The surface this nanobody covers is a patchwork of short helices and loops, where exposed prolines and other nonpolar side chains lie among charged arginines, aspartates and a glutamate. It belongs to the target, a MobA-like NTP transferase domain-containing protein.

Target sequence: MDIIPILLLAAGQSRRMGGADKLMQEIDGMPLLRRTALRAIPVAPVIAALPPAPHPRHGALVGLTLDIVEVPDAAEGMNASLRRAVAALPPEAPAAMILLADLPDLTESDLNTVRRAVDFSQKNLIWRGATEDGQPGHPVVFHRCLFPQLLALRGDQGAQPLVRDHADRVALVPLPGQHARTDLDTPEAWADWRARQQ

Starting nanobody: EVQLVESGGGLVQPGGSLTLSCAASGSTFIYFDTAWYRQAPGKKRELVAGIMYGMGDFYMDSVKGRFTISRDNAKNSVYLQMNSLRAEDTAVYYCTAINARRRLPGAGFYWGQGTLVTVSS

The predicted pose of the binder on its target:
């Protein structure tokens, strides 16, 4: 089975959290960032994109077996983090899985489901998680042929323009419920999510 | 360090055929991902087809079944055979190369200067 590294994007600012760092908020005593990393590590090699040290997010990943890439230009937008993470991929990586750190419902099983759906003998160049009813979401896997275009992205839209340009080559991979789209960007989103865990 | 020179473009009628060539100098292609892009007037540059080291070839839907990419390692060249050409295939075609055996900043992303293909009656 081909090894598809996971690029864990965690260098972005938490602008909608009123000064609080969303990735350092805790679920059962564990920062969200660490929780996400622990779910990814069993699936594939992980490269985490973080703000430069010193930064609290580095402490969240202490003792984990993964690589860290610092993103000093993260304030330019999401695509700075993406470019630096892609540039850190090992040689000959056939694809890369983009994982955002603020999706609390994505499980190790969900990540494996998307990874196993990757098939280089078919026409698809992008594989992305979807909700149970077919809405596109996360994670997103990009074939290596698209890495040059990922390195060219600028701004704050992430890889969405590239996905749109290759819409006829996207495979949607259904995941349970809303796992592929549930994110924690605001204090209200956090409160709603915690209420659902009760 | 790697130079790519495209050739073989020209004027052709709809339904016709052309073969584009891309010759590399400065390094061998053996470990490179190679691809063709095209850019029509007023449009964004788009991926057409490629041969990826260790992974085989691929084609975009718009050209699958009509175009064939191939590589001759002895001549350090990549070819794009274009059959059943249509007006929408009119574009400048660019050959690209990237060393799959190196990390991406050092792998380079090499482009040729392009060759024009015009499909018109």
């Amino acid at each position: 089975m081909d090894i598809i590294p996971i690029l864990l994007l965690a260098a972005g600012q938490s602008r909608r959290m009123g000064g609080a760092d969303k990735l350092m908020q805790e679920i059962d005593g564990m920062p969200l960032l660490r929780r996400t990393a622990l779910r990814a590590i069993p699936v594939a090699p992980v490269i985490a994109a973080l703000p430069p040290a010193p930064h609290p997010r580095h402490g969240a990943l202490v003792g984990l077996t993964l690589d860290i890439v610092e993103v000093p230009d993260a304030a330019e937008g999401m695509n700075a983090s993406l470019r630096r993470a892609v540039a850190a991929l090992p040689p000959e990586a056939p694809a890369a899985m983009i994982l955002l750190a603020d999706l609390p419902d994505l499980t190790e099983s969900d990540l494996n489901t998307v990874r196993r759906a990757v098939d280089f003998s078919q026409k698809n160049l992008i594989w992305r998680g979807a909700t149970e009813d077919g809405q596109p979401g996360h994670p997103v896997v990009f074939h290596r042929c698209l890495f040059p275009q990922l390195l060219a992205l600028r701004g704050d839209q992430g890889a969405q323009p590239l996905v749109r340009d290759h819409a006829d080559r996207v495979a949607l991979v259904p995941l349970p419920g809303q796992h592929a789209r549930t994110d924690l960007d605001t204090p209200e989103a956090w409160a709603d999510w915690r209420a659902r865990q009760q | 360090e790697v130079q790519l020179v495209e050739s073989g473009g020209g004027l052709v009628q709809p339904g016709g055929s052309l073969t584009l060539s891309c010759a590399a100098s400065g390094s061998t292609f053996i470990y490179f991902d190679t691809a063709w892009y095209r850019q029509a007037p007023g449009k964004k540059r788009e991926l057409v087809a490629g041969i990826m080291y260790g992974m085989g070839d691929f084609y975009m839907d718009s050209v699958k079944g009509r175009f064939t990419i191939s590589r001759d390692n002895a001549k350090n060249s990549v070819y794009l055979q274009m059959n059943s050409l249509r007006a929408e295939d009119t574009a400048v075609y660019y050959c690209t190369a990237i060393n799959a055996r190196r990390r991406l900043p050092g792998a380079g992303f090499y482009w040729g200067q392009g060759t024009l293909v015009t499909v018109s009656s």

All structures and binding effects here are model predictions, and none is an experimental finding. Residues are numbered sequentially along each chain, without an antibody numbering scheme.

In the starting model, the binder's CDR1 and CDR2 loops gather around target Arg144 and Cys145, while CDR3 reaches across target Glu92 and the helices carrying Val86 and Pro148. Each trial is made from, and compared with, the best design so far, called the reference.

Trial 1 makes the CDR2 change M55L, which the calculation strongly disfavors. Binder Met55 lies against target Pro94, Phe120, His143 and Arg144. Leucine is also nonpolar, but shorter and branched, so it may fit less well in this background. The variant cannot be placed reliably on the target, which leaves that a guess.

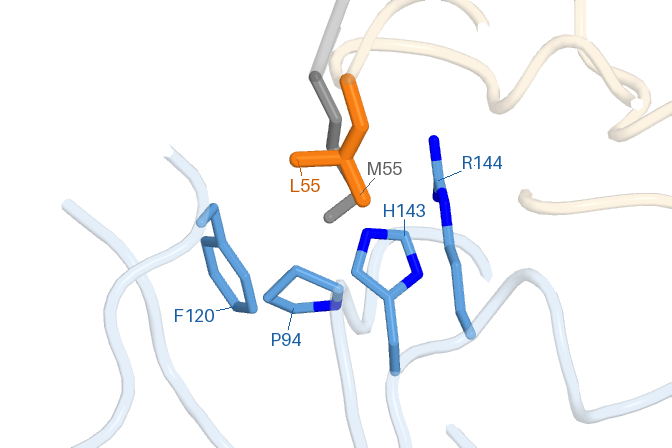
M55L beside target Pro94, Phe120, His143 and Arg144, with the old side chain in gray, the new one in orange and the target in blue. Here and below, any dashes link polar atoms that lie close in one sampled model; the description keeps to bonds found in a majority of the models.

Trial 2, I98F/R101K in CDR3, is expected to hurt. Binder Ile98 rests on target Pro148, and binder Arg101 forms a salt bridge with target Glu92. Phenylalanine adds bulk, while lysine keeps the charge but gives up arginine's broad hydrogen-bonding head. The new contacts are uncertain, and neither change can be blamed alone.

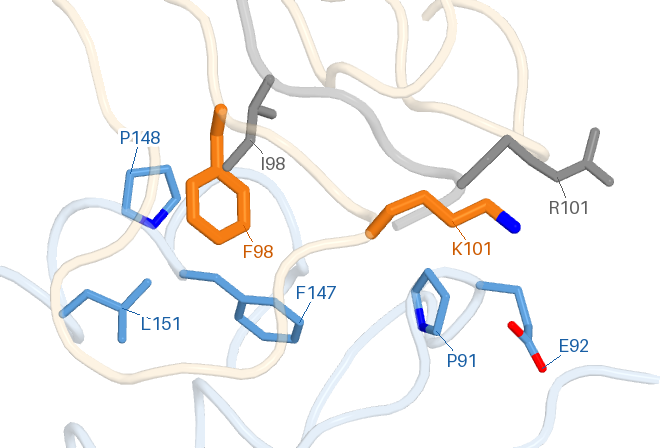
I98F/R101K with target Pro91, Glu92, Phe147, Pro148 and Leu151.

With D33Y/R101M in trial 3, the modelled interaction gets much weaker. Binder Asp33, in CDR1, pairs with target Arg144, just as binder Arg101 pairs with target Glu92. Both replacements are neutral, so the loss of these salt bridges is a likely cause.

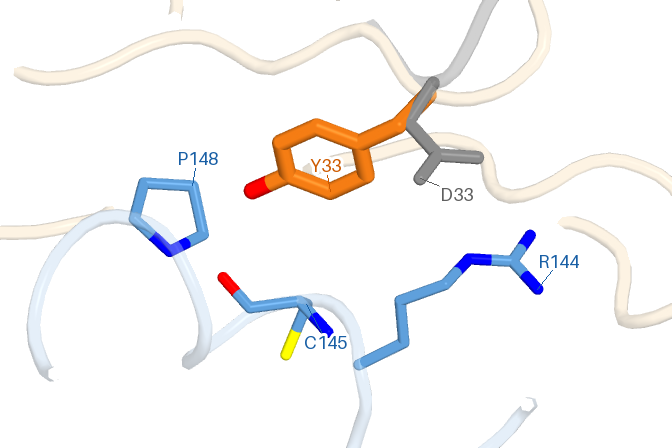
D33Y laid onto the earlier design's pose, near target Arg144, Cys145 and Pro148.

Trial 4 tries L104F in CDR3 and is predicted to be advantageous. The leucine touches target Val86, Phe147 and Leu151, whereas the phenylalanine meets Ala87 and Leu151. A broad ring may cover this nonpolar patch between helices better. The variant becomes the reference.

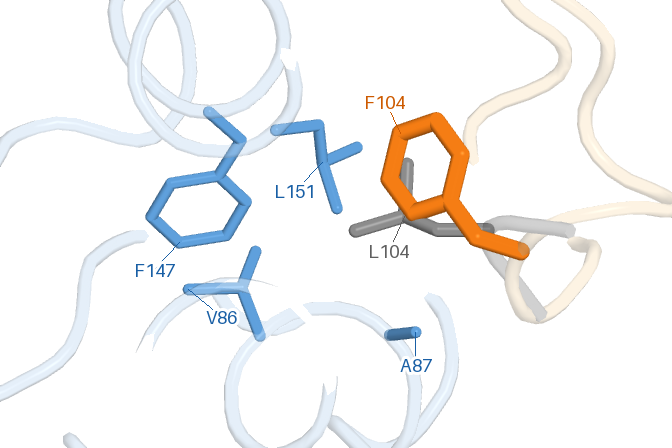
L104F among target Val86, Ala87, Phe147 and Leu151.

Trial 5, G56P in CDR2, is predicted to be very damaging. Binder Gly56 has no lasting contact with the target, so lost contacts do not explain the result. Proline restricts the backbone far more than glycine does, which may not suit the loop with its present neighbors.

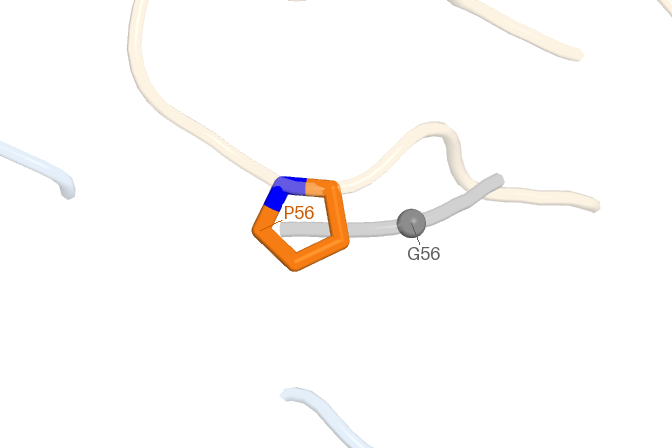
G56P, with no target residue close enough to be drawn.

In trial 6, F58W/R103F is strongly disfavored. Binder Phe58 in CDR2 covers target Cys145, and binder Arg103 in CDR3 lies along target Pro90 and Pro91. Tryptophan could crowd the first site, or a rigid ring could be a poor substitute for flexible arginine at the second. No dependable structure emerges to settle it.

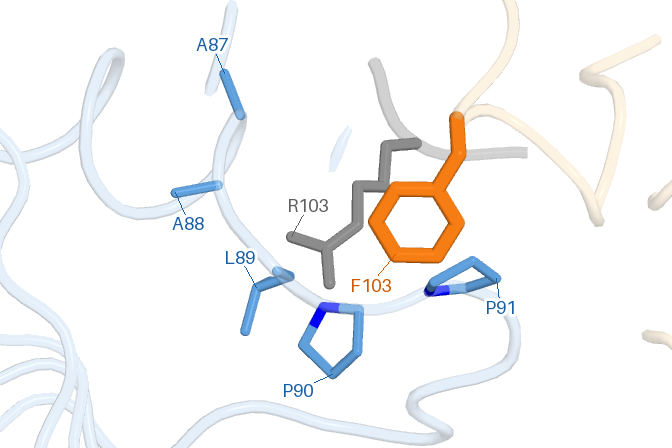
R103F overlaid on the earlier design's pose, beside the target stretch from Ala87 to Pro91.

Trial 7 introduces Y59E/A100K and is expected to hurt badly. Binder Tyr59 in CDR2 makes a backbone hydrogen bond to target Arg169, and binder Ala100 in CDR3 bonds backbone to backbone with target Glu92. The new charges look complementary to those partners, but backbone bonds depend on loop position, which long charged side chains might disturb.

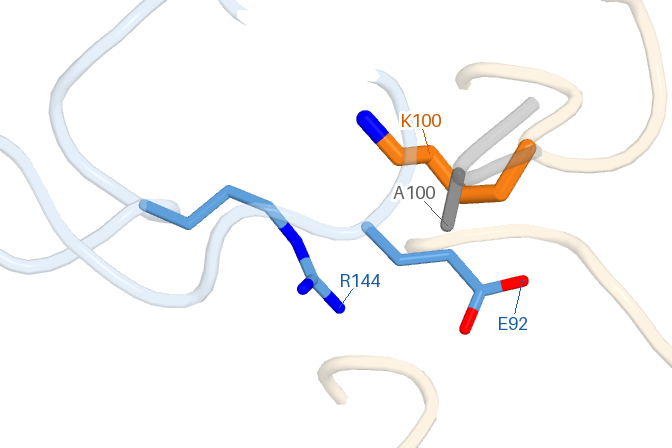
A100K placed on the earlier design's pose, with target Glu92 and Arg144.

Trial 8 combines M55L/F109L, and the calculation favors it. Binder Leu55 keeps target Pro94, Phe120 and Arg144 but loses His143. In CDR3, Leu109 retains the phenylalanine's contact with target Pro148 and adds Leu151, while binder Asp33 now also nestles against target Arg144. M55L alone fared poorly, so its effect seems to depend on F109L, the inherited Phe104, or both. The two changes join the reference.

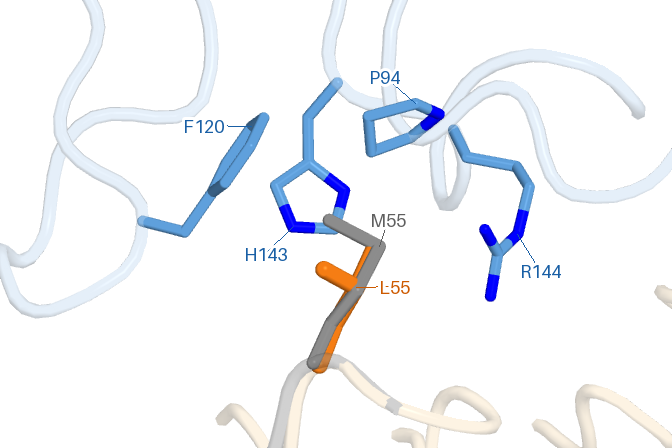
M55L with target Pro94, Phe120, His143 and Arg144.

For trial 9, M52L/I98F, the modelled interaction is far weaker. Binder Met52 in CDR2 touches target Cys145, and binder Ile98 touches Pro148, a turn along the same target helix. Both changes preserve nonpolar character, which suggests a problem of shape in this setting, though no trustworthy arrangement shows where.

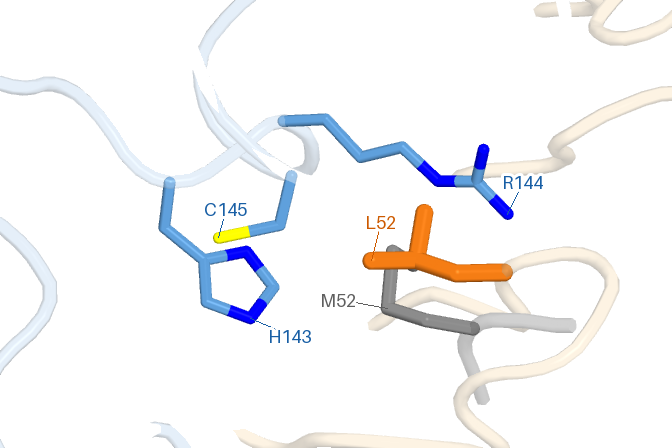
M52L next to target His143, Arg144 and Cys145.

Trial 10 makes the single change R103G, predicted to be highly damaging. In this reference, binder Arg103 donates a hydrogen bond to the backbone of target Ala88 and leans on Pro91. Glycine removes the side chain and may also leave CDR3 too flexible.

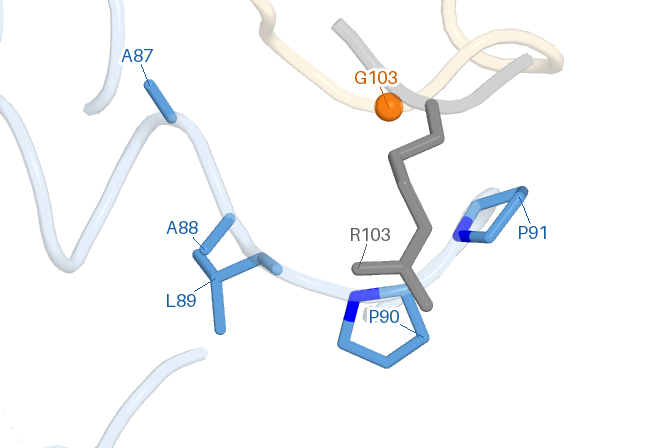
R103G alongside target Ala87, Ala88, Leu89, Pro90 and Pro91.

Y59V/R101G, in trial 11, is heavily disfavored by the calculation. Valine could in principle keep binder Tyr59's backbone bond to target Arg169, but glycine cannot replace binder Arg101's packing and salt bridge with target Glu92. That loss is a plausible cause, although it is not tested separately.

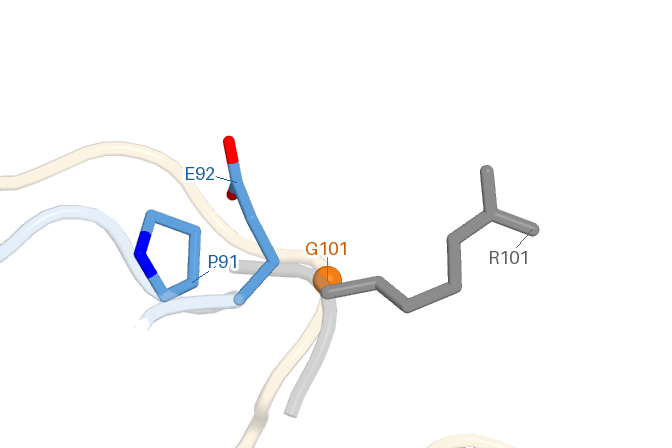
R101G near target Pro91 and Glu92.

Trial 12 brings M52S/L55A/R103G/F104L and is expected to hurt a great deal. Every change shrinks a binder side chain that touches the target: Met52 at Cys145, Leu55 around Phe120, Arg103 at Ala88 and Pro91, and Phe104 at Ala87 and Leu151. Together they probably strip too much packing from both loops.

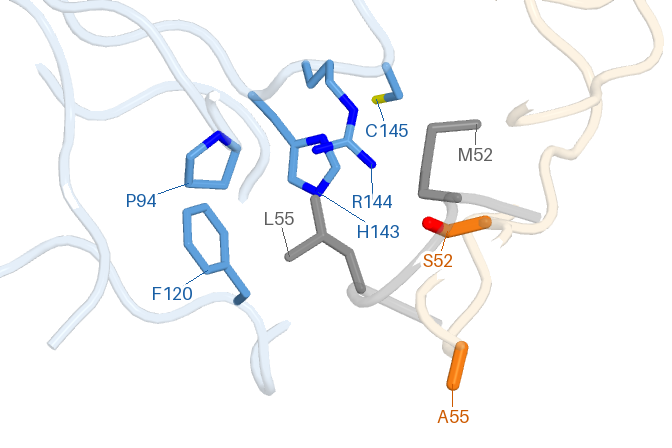
L55A and M52S laid onto the earlier design's pose, with target Pro94, Phe120, Arg144 and Cys145.

In trial 13, I98P/A100V/R101G/F104W makes the modelled interaction much weaker. These CDR3 positions span target Pro148, Glu92, Ala87 and Leu151. Proline may distort the backbone, glycine removes the salt bridge to Glu92, and valine and tryptophan add bulk. Their separate effects cannot be untangled.

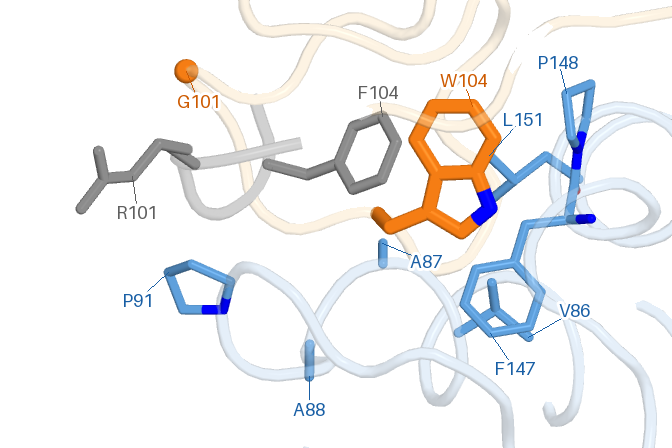
F104W and R101G overlaid on the earlier design's pose, near target Val86, Ala87, Pro91, Phe147 and Leu151.

Trial 14, M52L/G56P/A100V/G106L, is expected to help. Binder Leu52 still meets target Cys145, and binder Pro56 reaches target Phe120, which the glycine did not. Binder Val100 keeps the backbone bond to target Glu92 and adds packing against Arg144, while Leu106 in CDR3 shows no consistent contact in this model. The added nonpolar contact may explain the gain. M52L, G56P and A100V each appeared in a disfavored variant, so their surroundings evidently matter. All four changes are carried forward.

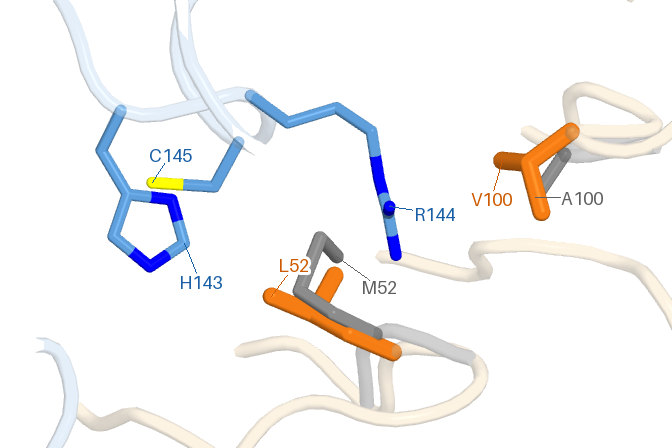
A100V and M52L around target His143, Arg144 and Cys145.

Trial 15 changes CDR2 with L55D/F58V and is predicted to be severely damaging. Aspartate puts a charge where binder Leu55 lies against target Pro94, Phe120 and Arg144, a site that seems to prefer nonpolar contact despite the arginine. Valine may also be too short to cover target Cys145 as binder Phe58 does.

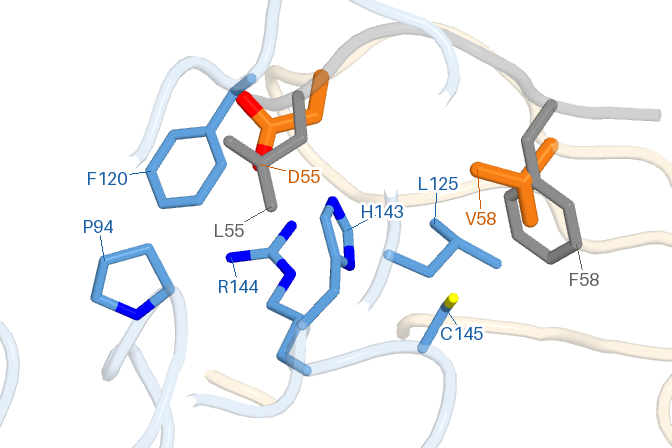
L55D/F58V with target Pro94, Phe120, Leu125, Arg144 and Cys145.

With I98F/G108N in trial 16, the modelled interaction gets stronger, and both changes are kept. Binder Phe98 holds on to target Pro148 and extends to Arg144, while Asn108, like the glycine before it, makes no persistent contact. Elsewhere in CDR3, Val100, Phe104 and Pro105 gain packing with target Glu92, Ala88 and Pro90, respectively, and binder Arg103 lets go of target Ala88, Pro90 and Pro91. Earlier pairs containing I98F were disfavored, so Asn108 or the accumulated changes may help accommodate the ring.

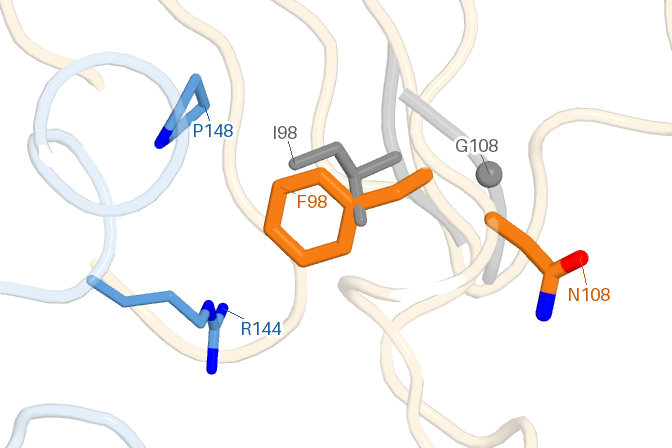
I98F/G108N beside target Arg144 and Pro148.

The design from trial 16 is the best overall and is predicted to be far better than the start. It carries M52L/M55L/G56P/I98F/A100V/L104F/G106L/G108N/F109L.

Final sequence: EVQLVESGGGLVQPGGSLTLSCAASGSTFIYFDTAWYRQAPGKKRELVAGILYGLPDFYMDSVKGRFTISRDNAKNSVYLQMNSLRAEDTAVYYCTAFNVRRRFPLANLYWGQGTLVTVSS

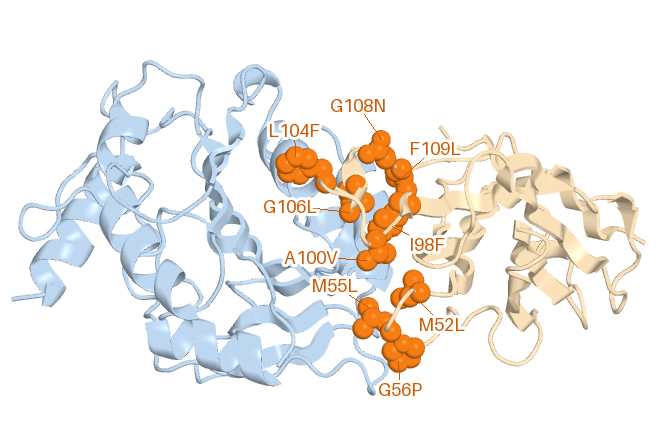
The whole final complex, with the target in pale blue, the binder in pale orange and the side chains that differ from the start as orange spheres.

Against this target, the predictions favor nonpolar packing built around a preserved set of polar anchors. In the final, confidently modelled interface, binder Asp33 and Arg101 form salt bridges with target Arg144 and Glu92, and framework Lys44 and Asp61 do the same with target Asp165 and Arg169. Binder Tyr53, Tyr59 and Val100 supply backbone hydrogen bonds.

For packing, the models favor a binder with leucine at 55 against target Pro94 and Phe120, phenylalanine at 58 on Cys145, and a ring at 98 with a small nonpolar residue at 100 against Arg144. Binder Leu109 shares target Pro148 with that ring. Binder Phe104 ends up on target Ala88, while binder Leu106, initially without a partner, covers target Val86, Phe147 and Leu151.

The calculations argue against variants that remove the salt bridges, cut contacting side chains down to glycine or alanine, or put charges at binder positions 55, 59 and 100, though most of that evidence comes from combined changes. Nonpolar replacements depend more on context, and one that is disfavored in one background can be part of a favored design in another.